Engineer: A binder for this DUF2087 domain-containing protein from Betaproteobacteria faces charged groups, aromatic rings and exposed backbone, all at one site. How does it make up for the water it displaces?

The target is: MTTHNKKQQRDRLINAITLYLKAHPNAADSVEGIMQWWLPQQNPVDMDDLQQALDYLVERRAVSRTALLDGRMLYTSQARDAKQKAV

The starting 90-residue minibinder is: PPALPASGFTEEDVEMLERRIERLEQAEPGDEPPVALMAELSDGRHVLFYARLEADGEVRYYFAEGGRPDPDELVPVSFDEGIARLRALQ

Predicted complex (target, then binder):
Amino acid sequence: MTTHNKKQQRDRLINAITLYLKAHPNAADSVEGIMQWWLPQQNPVDMDDLQQALDYLVERRAVSRTALLDGRMLYTSQARDAKQKAV
Amino acid sequence: PPALPASGFTEEDVEMLERRIERLEQAEPGDEPPVALMAELSDGRHVLFYARLEADGEVRYYFAEGGRPDPDELVPVSFDEGIARLRALQ
Repeated sequence: MTTHNKKQQRDRLINAITLYLKAHPNAADSVEGIMQWWLPQQNPVDMDDLQQALDYLVERRAVSRTALLDGRMLYTSQARDAKQKAV
Repeated sequence: PPALPASGFTEEDVEMLERRIERLEQAEPGDEPPVALMAELSDGRHVLFYARLEADGEVRYYFAEGGRPDPDELVPVSFDEGIARLRALQ
């Protein structure tokens, strides 16, 4: 039961992130910015759920993660190269 | 105007930045995350436009090309200059 709720929440977050990046292919944000700006205005999102959704998308190479020199992580569209321009 | 280059920035991207920056200007330091756009250009360069609300309450804007930018080492620009630089890369 809790596992089903966590899976539903993760799937919802994955979908929301994917849709946002399709609409904003040049967006770049930290996890905090994603929580605040990429997601629909809804009930509070669990930071652990969001992080897990992002980790999943990075592992599947649907989202890229770029470390700035100060160690801060920004998440961007996967293949912020030629693959995104061909739509 | 027609579509921007695939690696470039759209008018929708600029409008979203403007919305986020307006919110940032109305916030208290630490309440809002920084605003960023990051892209890999067709020539392989990376660019970063980065805006954050500084501890003194001012929003500052930064533009960087190449490598992995360090936000603490970015050179400040005005918003209009940053946007003009993004558009010139298209």

Analyst: The structures and binding changes discussed here are computed predictions, not observations. At the start, the binder's first strand makes a backbone hydrogen bond from M38 to target N26, which binder G8, F9, D13 and L37 also contact. Its first helix lies against target D29 and W37.

Engineer: The first round is R20I, in the binder's first helix. What happens?

Analyst: It underperforms the start badly in silico. Arginine forms a salt bridge with target D29 and rests against target W37, whereas the isoleucine variant cannot be placed reliably. A short, branched hydrocarbon probably lacks both the charge and the reach this spot needs.

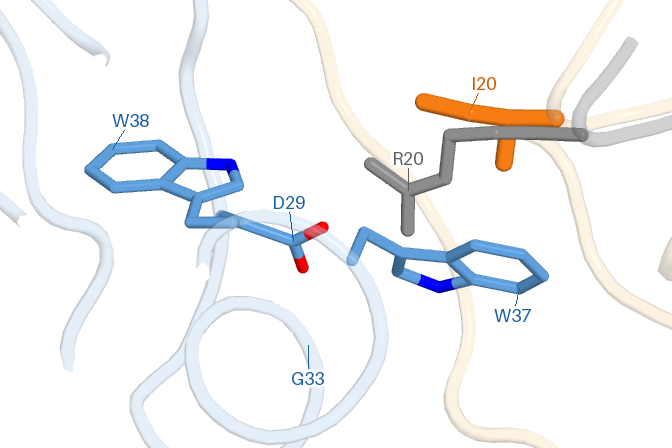
R20I near target D29, G33, W37 and W38, with the old side chain gray, the new one orange and target residues blue. Throughout, dashed lines are the polar contacts of just the one model drawn; the text follows the consensus of the predictions, so the two can differ.

Engineer: And A6P+R20I, which adds a loop mutation?

Analyst: The pair underperforms the start. Binder A6 only grazes target Q84, arginine's salt bridge is again forfeited, and no dependable pose emerges. The contacts don't explain why the setback is smaller with proline present.

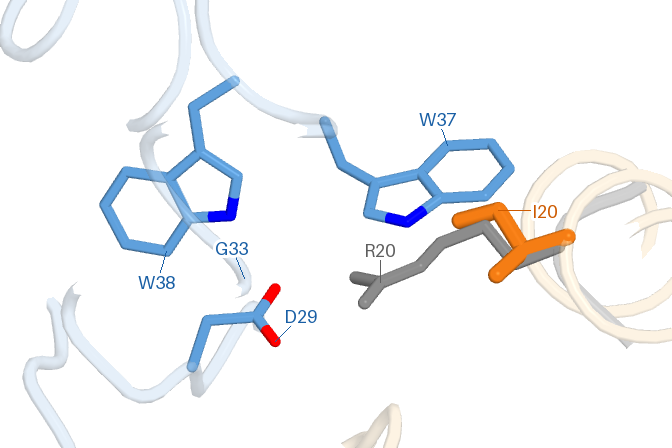
R20I laid onto the earlier design's pose, beside target D29, G33, W37 and W38.

Engineer: What about A36E, in the first strand?

Analyst: It underperforms by a wide margin, so the start remains the running best. Alanine sits against target A28, and with glutamate the binding mode becomes uncertain. A larger, charged group may be hard to fit or hydrate there.

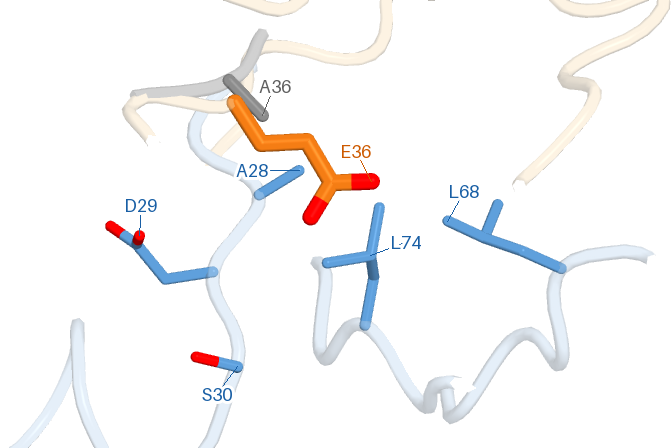
A36E laid onto the earlier design's pose, with target A28, D29, S30, L68 and L74.

Engineer: How does R52E, a charge reversal in the second strand, fare?

Analyst: It outperforms the start in silico and becomes the running best. The arginine has no lasting partner, while glutamate forms a salt bridge with target R72. That attraction apparently outweighs having the negative charge of target D70 nearby.

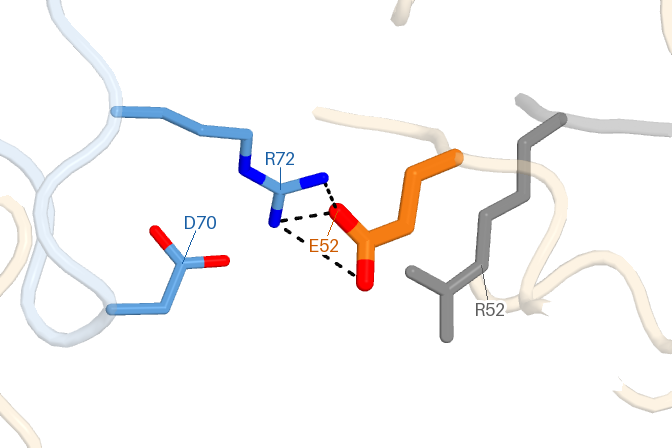
R52E with target D70 and R72.

Engineer: With E52 kept, what does M16W+Y50L do in the first helix and second strand?

Analyst: It outperforms the running best by a large margin, and both mutations carry forward. Binder M16 leans on target W37; tryptophan instead hydrogen-bonds to target Y20 and lies against H24 and A27. Its broad ring and NH donor plausibly suit this partly polar patch. Binder Y50 rests on target L68, whereas leucine just brushes L68 and L74.

The pose also shifts. Binder A36 trades its packing with target A28 and L74 for a backbone hydrogen bond to A28, and binder P33 leaves target G33. Neither mutation can be credited alone.

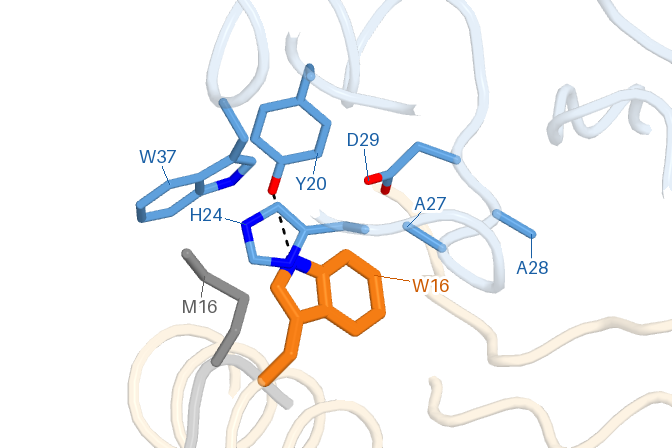
M16W among target Y20, H24, A27, A28, D29 and W37.

Engineer: Next is E32Y, in a binder loop. How does it compare?

Analyst: It underperforms the running best heavily. Glutamate's hydrogen bond to target Q36 gives way to ring contacts with Q36 and W37. Binder P33 regains target G33, but binder F9 loses target N26. In this background, the new packing seems not to repay those losses.

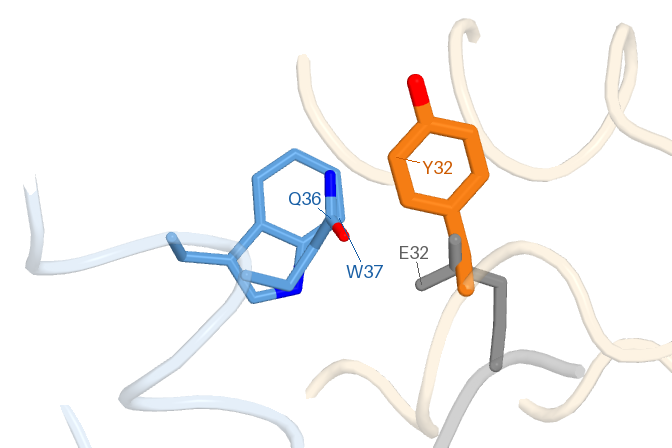
E32Y beside target Q36 and W37.

Engineer: What comes of M38I, in the first strand?

Analyst: This round underperforms sharply in silico. Methionine touches target T66 and T76. Isoleucine keeps T76 and the backbone bond to N26, adds another bond there and meets A28, but loses T66. Binder E32 also gains a hydrogen bond to target W37. Methionine's flexible reach may matter more than those additions.

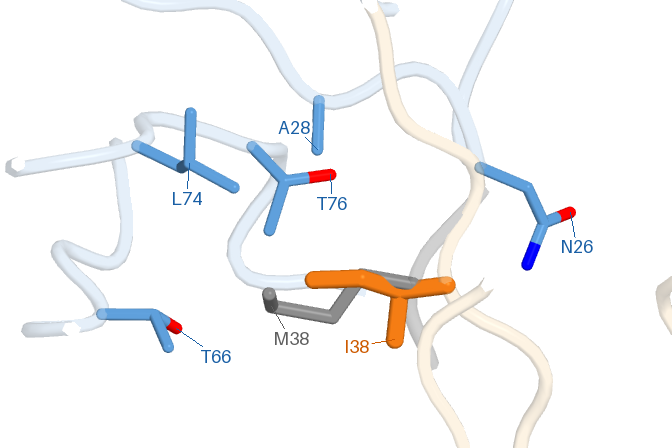
M38I with target N26, A28, T66, L74 and T76.

Engineer: And E32Y+E40Q, spanning the loop and first strand?

Analyst: Together they greatly underperform the running best. Tyrosine again replaces the bond to target Q36 with packing, and glutamine gives up E40's faint contact with target A79 and R80. Packing appears at target G33, A28 and L69, while binder P34 leaves target R72. E32Y alone does similarly, so E40Q need not be responsible.

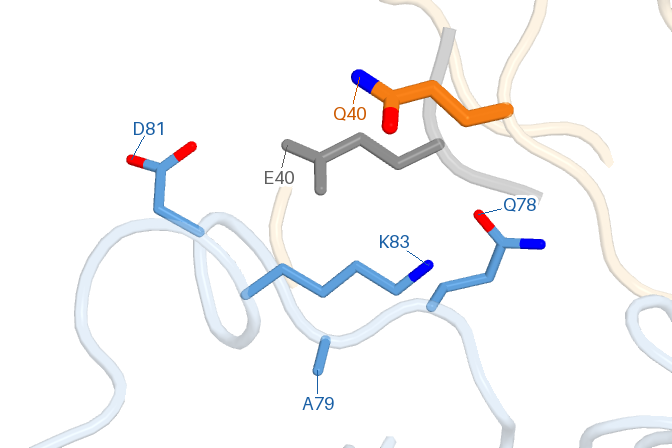
E40Q near target Q78, A79, D81 and K83.

Engineer: How about E32D+L37I+E52R+E73Q, across loops and strands?

Analyst: The combination underperforms severely, with no trustworthy pose. Beforehand, binder E32 bonds to target Q36, L37 contacts target N26, E52 pairs with target R72, and E73 skims target L69. Restoring arginine opposite R72 probably hurts, but the effects cannot be separated.

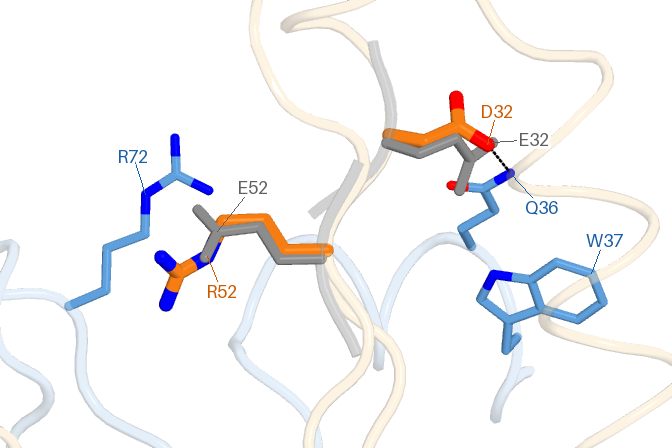
E32D and E52R with target Q36, W37 and R72.

Engineer: What does E32K do by itself?

Analyst: It also underperforms by a large margin, and its placement is unresolved. Lysine puts a longer, positive side chain where glutamate hydrogen-bonds to target Q36, and that reversal of charge might unsettle this loop.

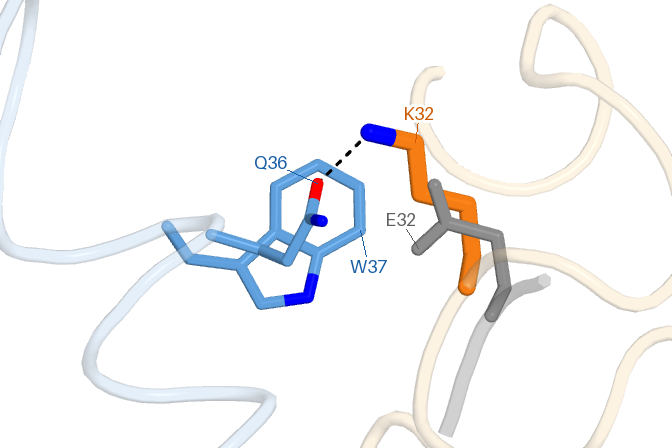
E32K near target Q36 and W37.

Engineer: What is the result of V35I+R68K, in the first strand and a later loop?

Analyst: In silico, it underperforms the running best substantially. Valine lightly touches target A28 and D29, isoleucine only D29, and neither residue at binder position 68 has a stable partner. Binder P33 and A36 gain packing, while P34 loses target R72. These modest changes don't clearly account for so large a drop.

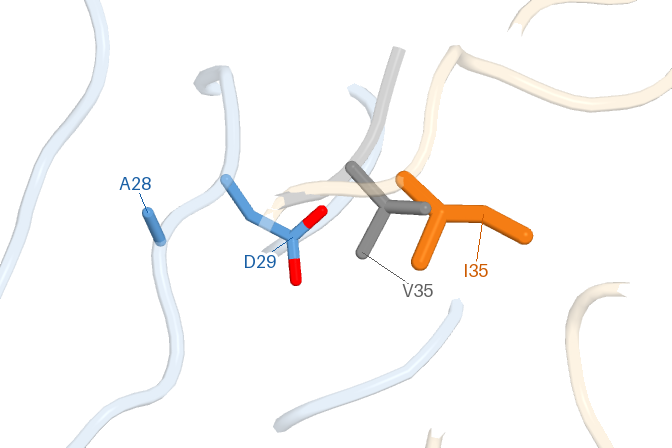
V35I beside target A28 and D29.

Engineer: And D70L, in a binder loop?

Analyst: It performs on a par with the running best and is not kept. Aspartate makes only glancing contact with target A67, and leucine has no persistent partner, so little seems to be at stake in this pose.

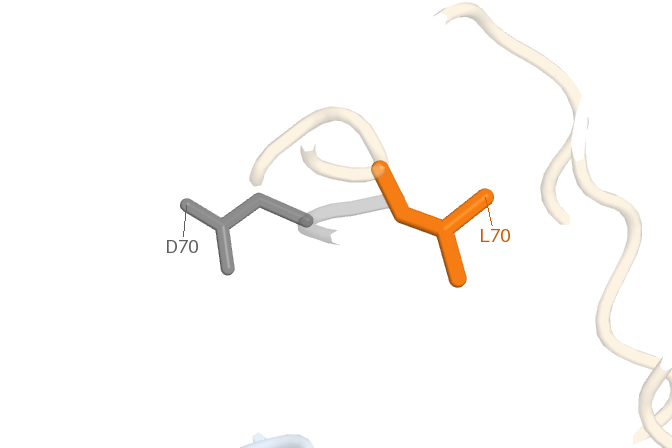
D70L with the old binder laid onto the new pose and no target residue close enough to draw.

Engineer: What happens with R23L+E40N, in the first helix and first strand?

Analyst: The pair underperforms the running best by a wide margin in silico. Leucine lies against target W37, as arginine does, and asparagine exchanges glutamate's faint contact with target A79 and R80 for packing against D81. Binder E32 gains a hydrogen bond to target W37, binder P33 meets target G33, and binder L48 meets target L74. With most of the changes being gains, the contacts leave the drop unexplained.

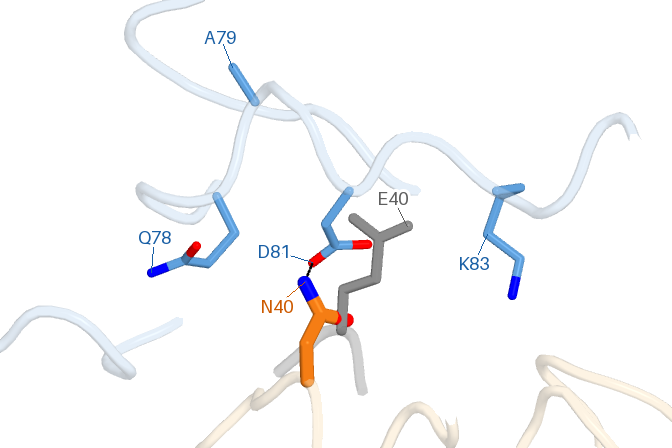
E40N near target Q78, A79, D81 and K83.

Engineer: How does A39Q+E40Q+L48M+E54D fare, across the first two strands?

Analyst: It outperforms the running best in silico and takes its place. Binder L48 scarcely reaches target L68 and L74, whereas methionine settles against both. Position 39 still only grazes target N26, position 40 loses its faint contacts, and position 54 stays unengaged. Binder P33 regains target G33. Better hydrophobic packing by M48 is a plausible cause, though no variant isolates it.

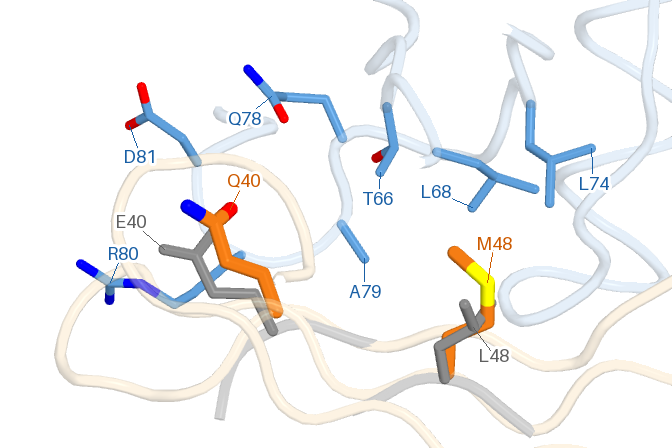
E40Q and L48M with target T66, L68, L74, Q78, A79, R80 and D81.

Engineer: With those four carried forward, what does R23A+E32Y do in the first helix and the loop?

Analyst: It roughly matches the running best in silico and is not kept. Alanine still touches target W37 despite being much shorter than arginine. Tyrosine gives up glutamate's bond to target Q36, but this time position 32 makes a backbone hydrogen bond to target R72, while binder P33 loses target G33. The new bond may offset those losses. Whether R23A or the changed background makes tyrosine tolerable here is unclear.

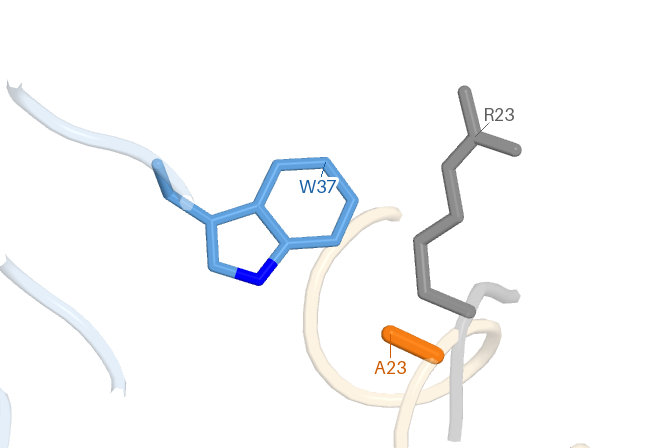
R23A beside target W37.

Engineer: And V35G, in the first strand?

Analyst: That mutation underperforms, leaving the running best unchanged. Glycine, like valine, only skims target A28 and D29, but neighbouring binder P34 loses target R72, as it also does in the variant with isoleucine here. Valine's particular shape may help position that proline, which would let it matter despite having little contact of its own.

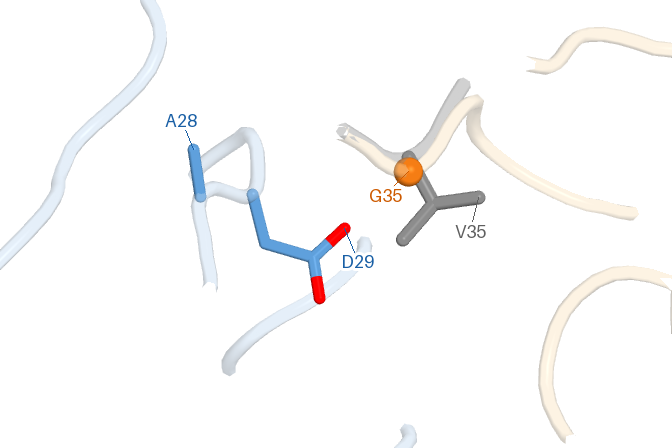
V35G beside target A28 and D29.

Engineer: Which design is best overall?

Analyst: The one carrying M16W+A39Q+E40Q+L48M+Y50L+R52E+E54D. It outperforms the start by a large margin in silico, and its interface is predicted with confidence.

Its sequence is: PPALPASGFTEEDVEWLERRIERLEQAEPGDEPPVALMQQLSDGRHVMFLAELDADGEVRYYFAEGGRPDPDELVPVSFDEGIARLRALQ

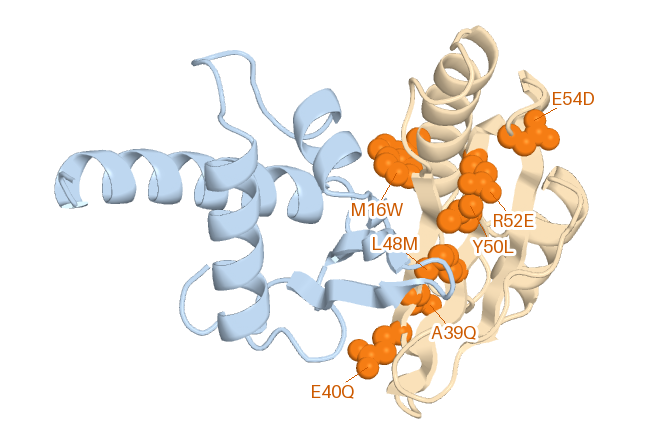
The whole final complex, with the target pale blue, the binder pale orange and the side chains that differ from the start as orange spheres.

Engineer: So what does this target want from a binder?

Analyst: The predictions favor a strand that pairs with the target's backbone, binder A36 with target A28 and binder M38 with target N26, while binder G8, F9, D13 and L37 gather around N26. Small alanine suits position 36, and flexible methionine at 38 reaches target T66 and T76.

On the helix, they favor arginine at 20 for target D29 and W37, and tryptophan at 16 for target Y20, H24 and A27, though its gain is shared with leucine at 50. On the second strand, glutamate at 52 facing target R72 is the only improvement traced to a single mutation. Methionine at 48 probably helps by covering target L68 and L74. In and beside the loop, the favored arrangement is glutamate at 32 for target Q36, proline at 34 against target R72, and valine at 35.

The predictions argue against a short hydrocarbon at 20, a large charged group at 36, branching next to the backbone at 38, and positive charge at 32 or 52. Tyrosine at 32 depends on its context, and extra contacts alone are no assurance of better predicted binding.